The target was shikimate kinase from Pseudomonas aeruginosa.

Target sequence: MVNLILVGPMGAGKSTIGRLLAKELHLAFKDSDKEIEQRCGANIPWIFDVEGEVGFREREQAMLTELCAADGMVIATGGGAVMRDGNRQVLRAGGRVVYLHASVEHQIARTARDRNRPLLQKPNPGQILRDLMALRDPLYREIADVVVETDERPPRLVVQEILERLRKLPPR

Starting minibinder: MTDEEKREFFSRRRDELQAAMRRIRERVLRQFGEGDDDDEDIPAADSERRKKPYAPYRPIMKRLFARLMAVQERLRALE

Predicted complex (target, then binder):
Amino acid sequence: MVNLILVGPMGAGKSTIGRLLAKELHLAFKDSDKEIEQRCGANIPWIFDVEGEVGFREREQAMLTELCAADGMVIATGGGAVMRDGNRQVLRAGGRVVYLHASVEHQIARTARDRNRPLLQKPNPGQILRDLMALRDPLYREIADVVVETDERPPRLVVQEILERLRKLPPR
Amino acid sequence: MTDEEKREFFSRRRDELQAAMRRIRERVLRQFGEGDDDDEDIPAADSERRKKPYAPYRPIMKRLFARLMAVQERLRALE
């Protein structure tokens, strides 16, 4: 069984959708950010404090390489993972990639409930997310086998669409 | 030592290292920047600016983190 890899921005539901997909497919679910934290014994903010973004991105690429070398998992990835070409290569080769798309408006709305997100404490969070999406959306689409909209949709319907569209893809 | 005794020893060491790092981090954040946790989705330039308050603490934080990672590796080997 090939891996099922979820990419997309914060607020797109990668963890929620990923857990449901893993349950339906009887596969393990892994969140690469959580795997990095477990490996280090430290939260991502601590890793940034000690090693900076550069250090985190090195750990991210190493973790994605490790996860993608296995098979039979549903893997949720960080929103920024696609910015590094090496990660895109690893993900593209590692399984079937599903881009969970969410509009900037829904990203803001969904992350407003998460008080641990530093973006919400900045002066113009909407513009920051629009700028990030302008850079990242083409990169998500570059590696995606399937793009699924998540705005205002229940997670179970998103899962059902993903499963139907994956079934229709040509074999690898 | 038995594997169970090793696991208990390294788990305690992990907890101590995490607590030491937490105390330093809380001191820095209380002094220089409330609510400014880095997010992997955030542009790097913004994160780099917030790192100046950590500069005096970075050598000890690096040492604590290196020790924490070594302890985590020992614990993984016991699984």

All structures and binding outcomes described here were computed predictions, not measurements.

## Mutant 1

D37N, A44N and R76Y were a probable wash for predicted binding. Binder residue 37 moved from target Pro45 and Pro118 to Phe48, and residue 44 traded a hydrogen bond with target Glu53 for one with Lys122. Tyr76 removed a like charge near target Arg39 but lost that contact. Gains and losses may have cancelled, and the starting design remained the baseline.

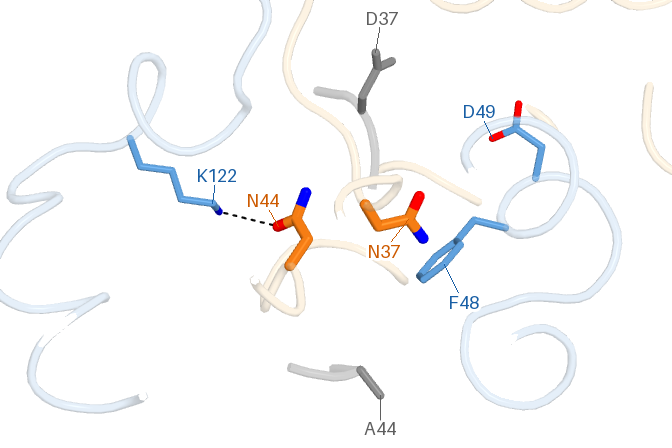
D37N and A44N near target Phe48, Asp49 and Lys122, with old side chains overlaid in gray, new ones orange and target residues blue. The close-ups each come from a single predicted structure, whose polar contacts are dashed; the description keeps to bonds found in a majority of the models.

## Mutant 2

With M21Y, R25I and Q72T, engagement was predicted to be greatly impaired. Binder Met21 and Arg25 had lain against target Trp46, with the arginine also pairing with Asp49, while binder Gln72 had hydrogen-bonded to the target's Gln38 backbone. The mutant could not be placed reliably, so its contacts were unknown.

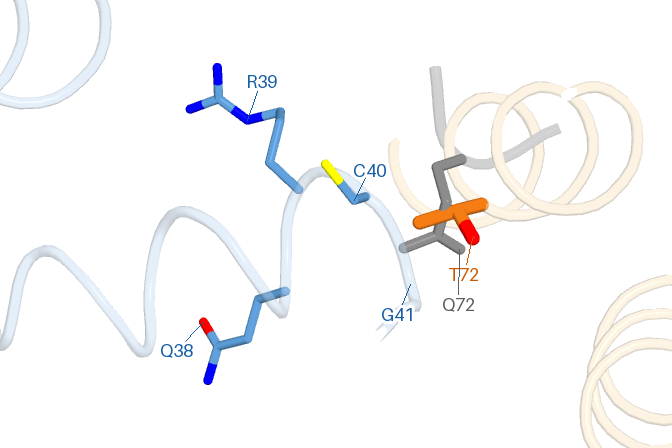
Q72T beside target Gln38, Arg39, Cys40 and Gly41.

## Mutant 3

D41T, P43D and S47F were modelled as looser than the baseline. Binder Asp41 had formed salt bridges with target Arg117 and Arg136, and binder Pro43 had touched target Leu132. No dependable complex emerged, but a carboxylate at position 43 may have suited its nonpolar surroundings poorly.

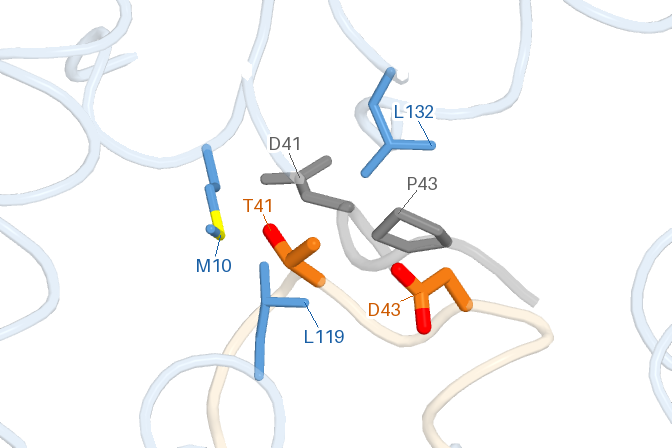
D41T and P43D, overlaid near target Met10, Leu119 and Leu132.

## Mutant 4

D36H, D37I and D41I made little predicted difference, and the baseline stood. The binder shifted, and Ile41 met target Pro45 in place of the aspartate's polar network. Binder His36 hydrogen-bonded to the target backbone at Asn116 and Arg117, perhaps compensating.

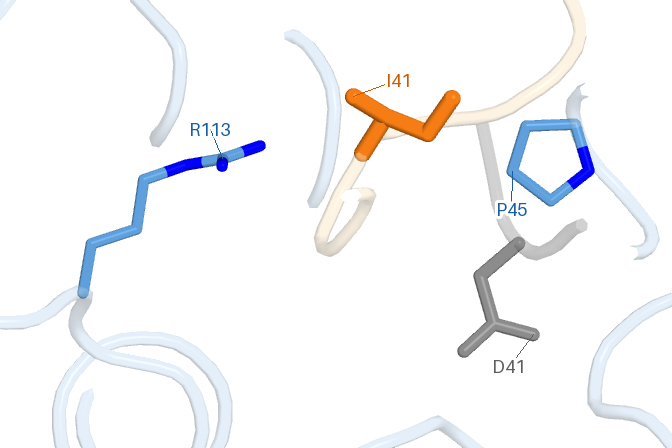
D41I, overlaid near target Pro45 and Arg113.

## Mutant 5

When the binder took on M21L, M69P and Q72F, its expected engagement fell sharply. Its Met69 and Gln72 had both touched target Cys40. The new arrangement was uncertain, but proline could have disturbed the second helix, and a phenylalanine side chain could not supply glutamine's hydrogen bond.

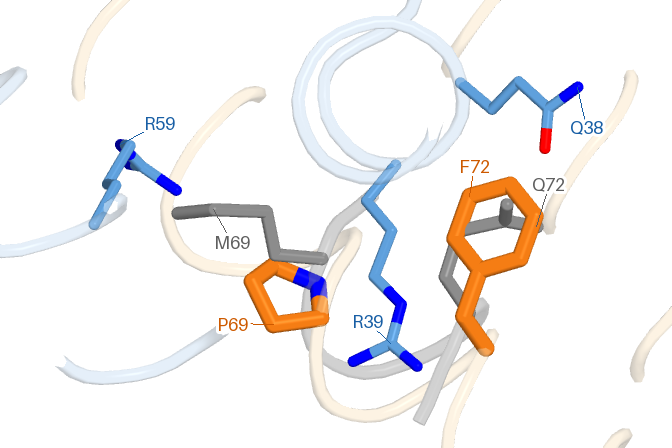
Q72F and M69P, overlaid near target Gln38, Arg39 and Arg59.

## Mutant 6

I42S, R50Q and L68I gave a looser predicted complex. Binder Ile42 and Leu68 had rested against target Leu119 and Gly41 respectively, whereas binder Arg50 had no consistent partner. Serine plausibly sacrificed a hydrophobic contact, though the structure was too uncertain to show it.

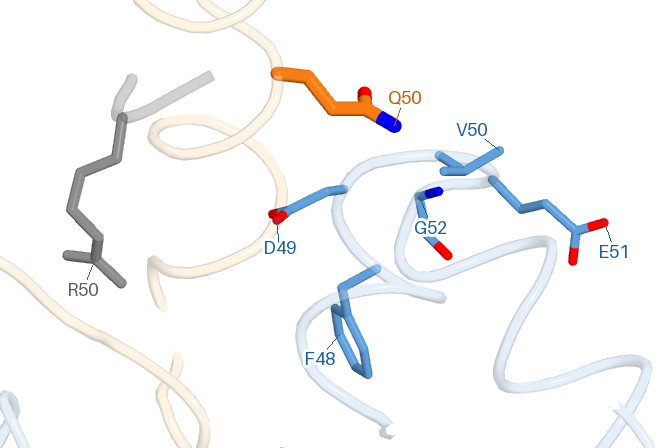
R50Q, overlaid near target Phe48 through Gly52.

## Mutant 7

R22Y, G35N and L68W brought a large predicted impairment. Binder Arg22 had leaned on target Trp46, and binder Leu68 on target Gly41. With no trustworthy placement of the mutant, crowding by the bulky tryptophan was only a possible explanation.

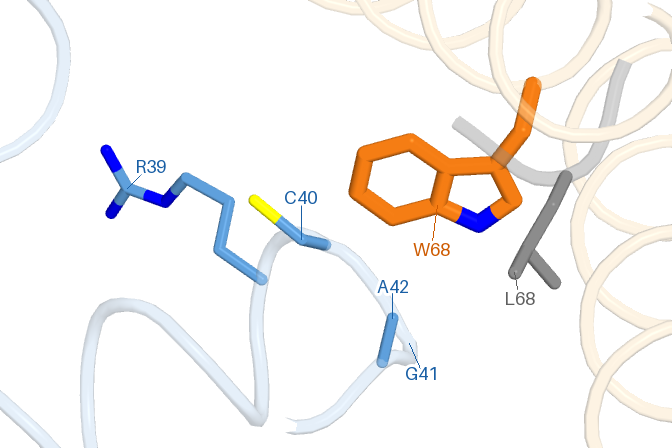
L68W beside target Arg39, Cys40, Gly41 and Ala42.

## Mutant 8

With R22E, E40P and P43L, predicted engagement was greatly enhanced, and this mutant became the baseline. Binder Glu40 had paired with target Arg57, but close to the acidic Asp33 and Glu60. As the binder shifted, its Pro40 settled against target Asp33, Ile44, Phe48 and Phe56, and its Leu43 against target Ile44, Pro45 and Phe48. Binder residue 22 let go of target Trp46. Relieving repulsion and covering a hydrophobic patch probably outweighed the lost polar bonds, although no substitution was tested alone.

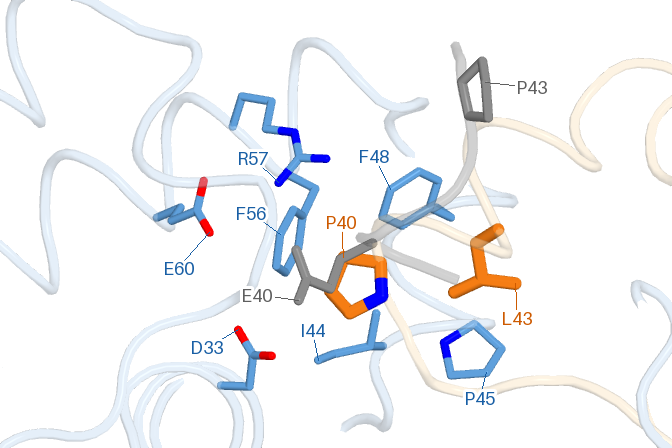
E40P and P43L among target Asp33, Ile44, Pro45, Phe48 and Phe56.

## Mutant 9

Q18R, I42L and Y54F were modelled as tighter than the baseline and were carried forward. Binder Arg18 kept the hydrogen bond to the target's Gly41 backbone and added contact with Trp46. Binder Leu42 reached target Leu120 as well as Met10 and Leu119, while binder Phe54 stayed against target Asp49. Broader packing may have accounted for the gain.

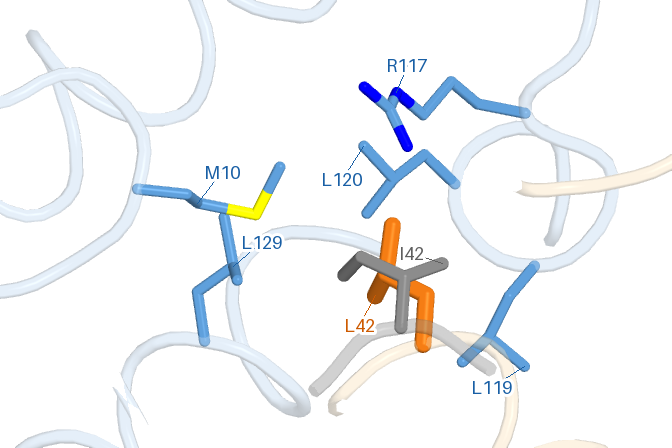
I42L among target Met10, Leu119 and Leu120.

## Mutant 10

G35Y, A44R and Q72Y amounted to a large predicted impairment. Binder Tyr35 gained hydrogen bonds to target Pro45 and Asp49, and binder Arg44 paired with target Glu53. However, the binder lost its hydrogen bonds to target Gln38, Gly41 and Trp46, along with the salt bridge from its Arg25 to target Asp49. The new contacts apparently could not replace those along the helices.

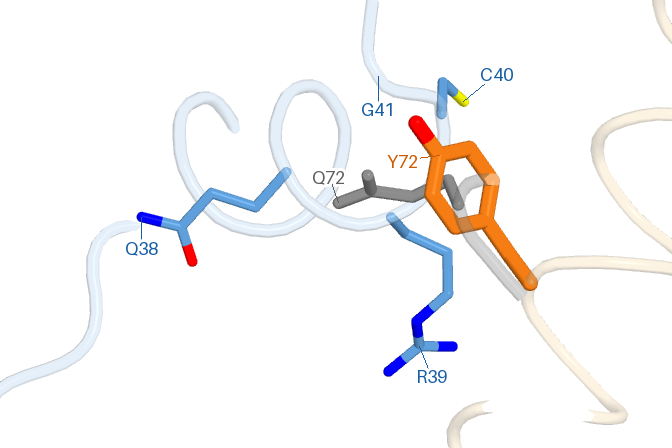
Q72Y beside target Gln38, Arg39, Cys40 and Gly41.

## Mutant 11

Once the binder carried D41N, L43Y and R76H, its expected engagement dropped steeply. Asn41 hydrogen-bonded to target Arg136 but lacked the aspartate's salt bridges to Arg57 and Arg136. Binder Tyr43 left target Ile44 and reached Asp49, and binder His76 bonded to the target's Gln38 backbone. Salt bridges to target Arg117 also disappeared, so poorer charge pairing was a plausible cause.

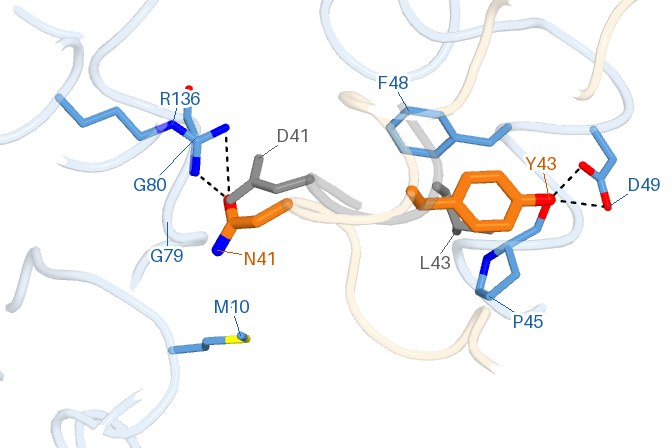
D41N and L43Y near target Pro45, Phe48, Asp49 and Arg136.

## Mutant 12

R30E, P40S and F54Y gave a tighter predicted complex, which became the baseline. Binder Ser40 gave up target Ile44 but kept Phe48 and Phe56 and hydrogen-bonded to Arg57. The binder's restored Tyr54 hydrogen-bonded to target Asp49, while its Glu30 found no regular partner. The two hydroxyls may have helped by adding polar bonds at little cost in packing.

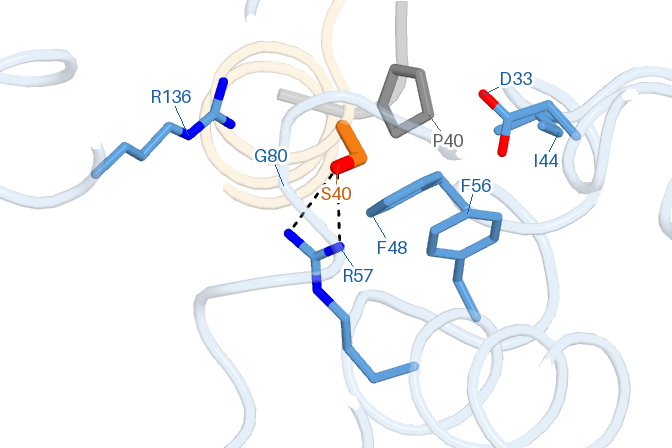
P40S among target Ile44, Phe48, Phe56 and Arg57.

## Mutant 13

D41W, S47K and L68V caused a large computed loss of binding. The binder shifted, and Trp41 lay on target Ile44, Pro45 and Phe48, abandoning the salt bridges to Arg57 and Arg136. Binder Lys47 paired with target Glu53, but the shorter Val68 no longer reached target Ala42. The added hydrophobic contact seemingly did not repay the rearrangement.

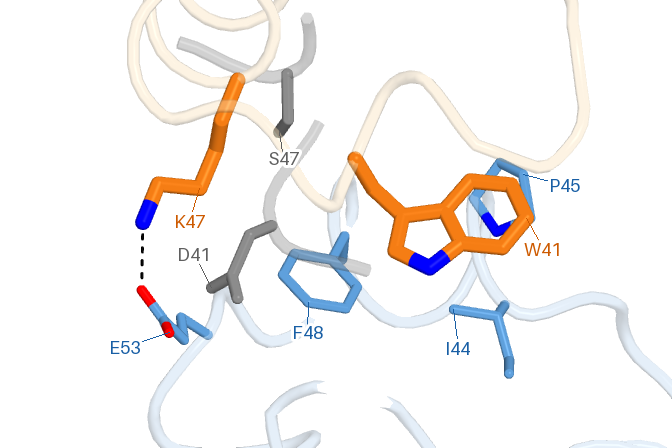
D41W and S47K, overlaid near target Ile44, Pro45, Phe48 and Glu53.

## Mutant 14

With D37Y, F65L and E79S, engagement was predicted to be much weaker. Binder Phe65 had spanned target Cys40, Ala42, Ile47, Val50 and Glu51, whereas leucine reached only Val50 and Glu51. Binder Tyr37 kept the bond to the target's Leu119 backbone, and residue 79 stayed unengaged, making the missing ring a likely contributor.

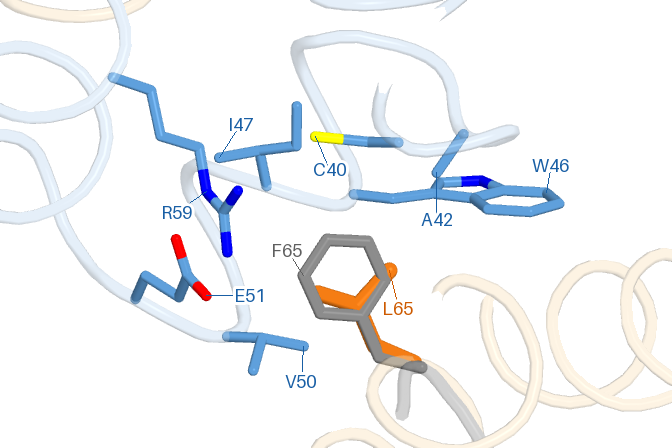
F65L among target Cys40, Ala42, Ile47, Val50 and Glu51.

## Mutant 15

L43E, A44E and D46V were modelled as far looser than the baseline. Binder Leu43 and Ala44 had covered target Phe48, with the alanine also touching Glu53. No reliable structure resulted, but glutamates there would presumably have put charge against an aromatic ring and beside another acid.

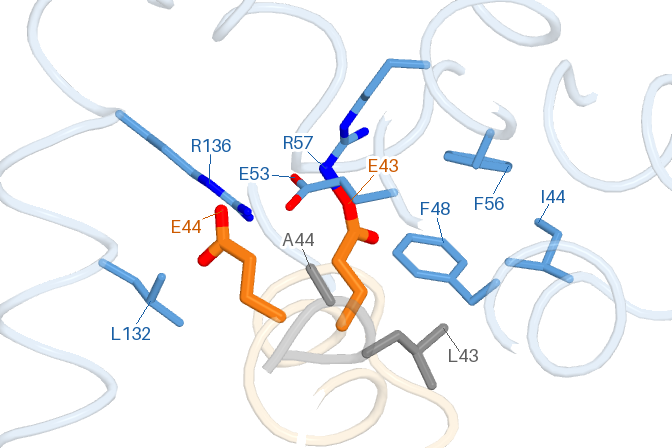
L43E and A44E near target Ile44, Phe48 and Glu53.

## Mutant 16

D37S, L42I and D46F were a predicted impairment. Binder Ser37 lost contact with target Pro118 and the hydrogen bond to the Leu119 backbone. Binder Phe46 also left target Pro118 and only grazed Lys122. Although binder Ile42 added target Ile128 and Leu132, this apparently did not compensate.

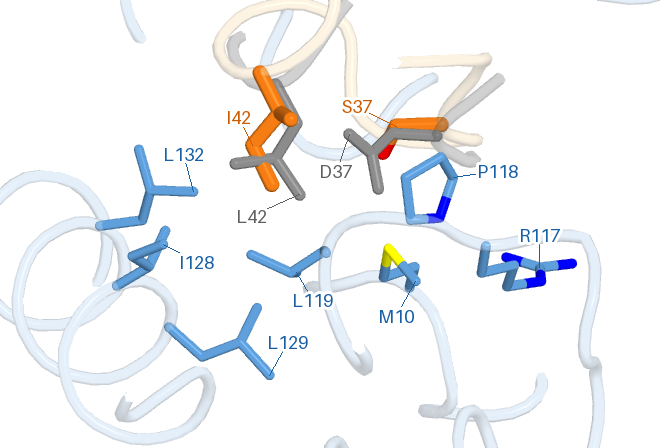
L42I and D37S near target Pro118, Leu119, Ile128 and Leu132.

## Mutant 17

When the binder took on R13L, L43E and Y54S, its expected engagement was severely reduced. Its Arg13 had made no lasting contact, but its Leu43 had covered target Pro45 and Phe48, and its Tyr54 had bonded to target Asp49. The mutant's placement was unresolved. Charge at 43 was again suspect, as was serine's short reach.

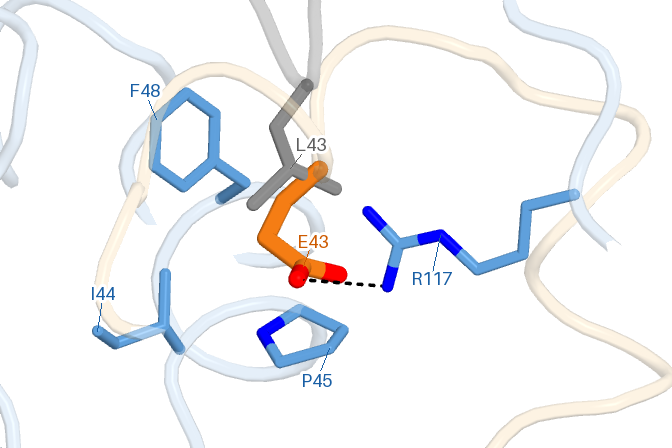
L43E near target Ile44, Pro45, Phe48 and Arg117.

## The final design

Mutant 12 was the best design, with predicted binding far better than at the start. It carried Q18R, R22E, R30E, E40S, I42L and P43L.

Final sequence: MTDEEKREFFSRRRDELRAAMERIRERVLEQFGEGDDDDSDLLAADSERRKKPYAPYRPIMKRLFARLMAVQERLRALE

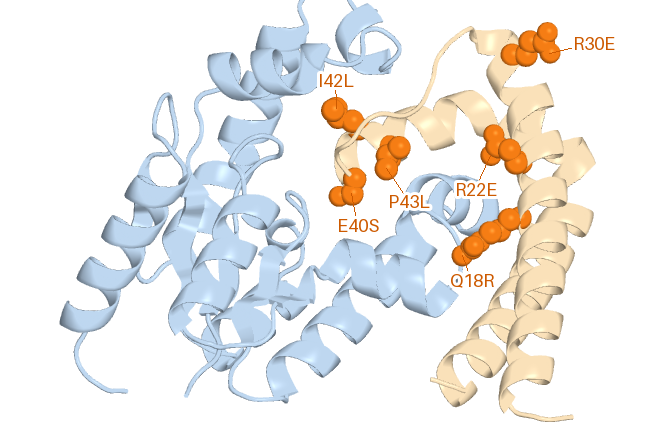
The final complex, with the target pale blue, the binder pale orange and side chains differing from the start as orange spheres.

## What the predictions favored

Because substitutions came in groups, each positional preference was an inference. The predictions favored leucine at binder position 43 against target Pro45 and Phe48, and an aliphatic residue at 42 against target Leu119. Between the target's acids and Arg57, they favored a small, uncharged residue at 40. Aspartate at 41 paired with target Arg57 and Arg136, although an early, shifted mutant tolerated isoleucine.

Elsewhere, the favored binder set the long side chains of Arg18, Met21 and Arg25 against target Trp46, and offered Arg25 and Tyr54 to target Asp49, with phenylalanine also acceptable at 54. Its acidic loop met target Arg117 through Leu119, while its aromatic Phe65, aliphatic Leu68 and hydrogen-bonding Gln72 covered the surface around target Cys40 and Gly41.

The predictions disfavored mutants that put an acid at 43, removed the ring at 54 or 65, or replaced Leu68 or Gln72. New hydrogen bonds or salt bridges were no assurance of better predicted binding when established contacts were lost alongside them.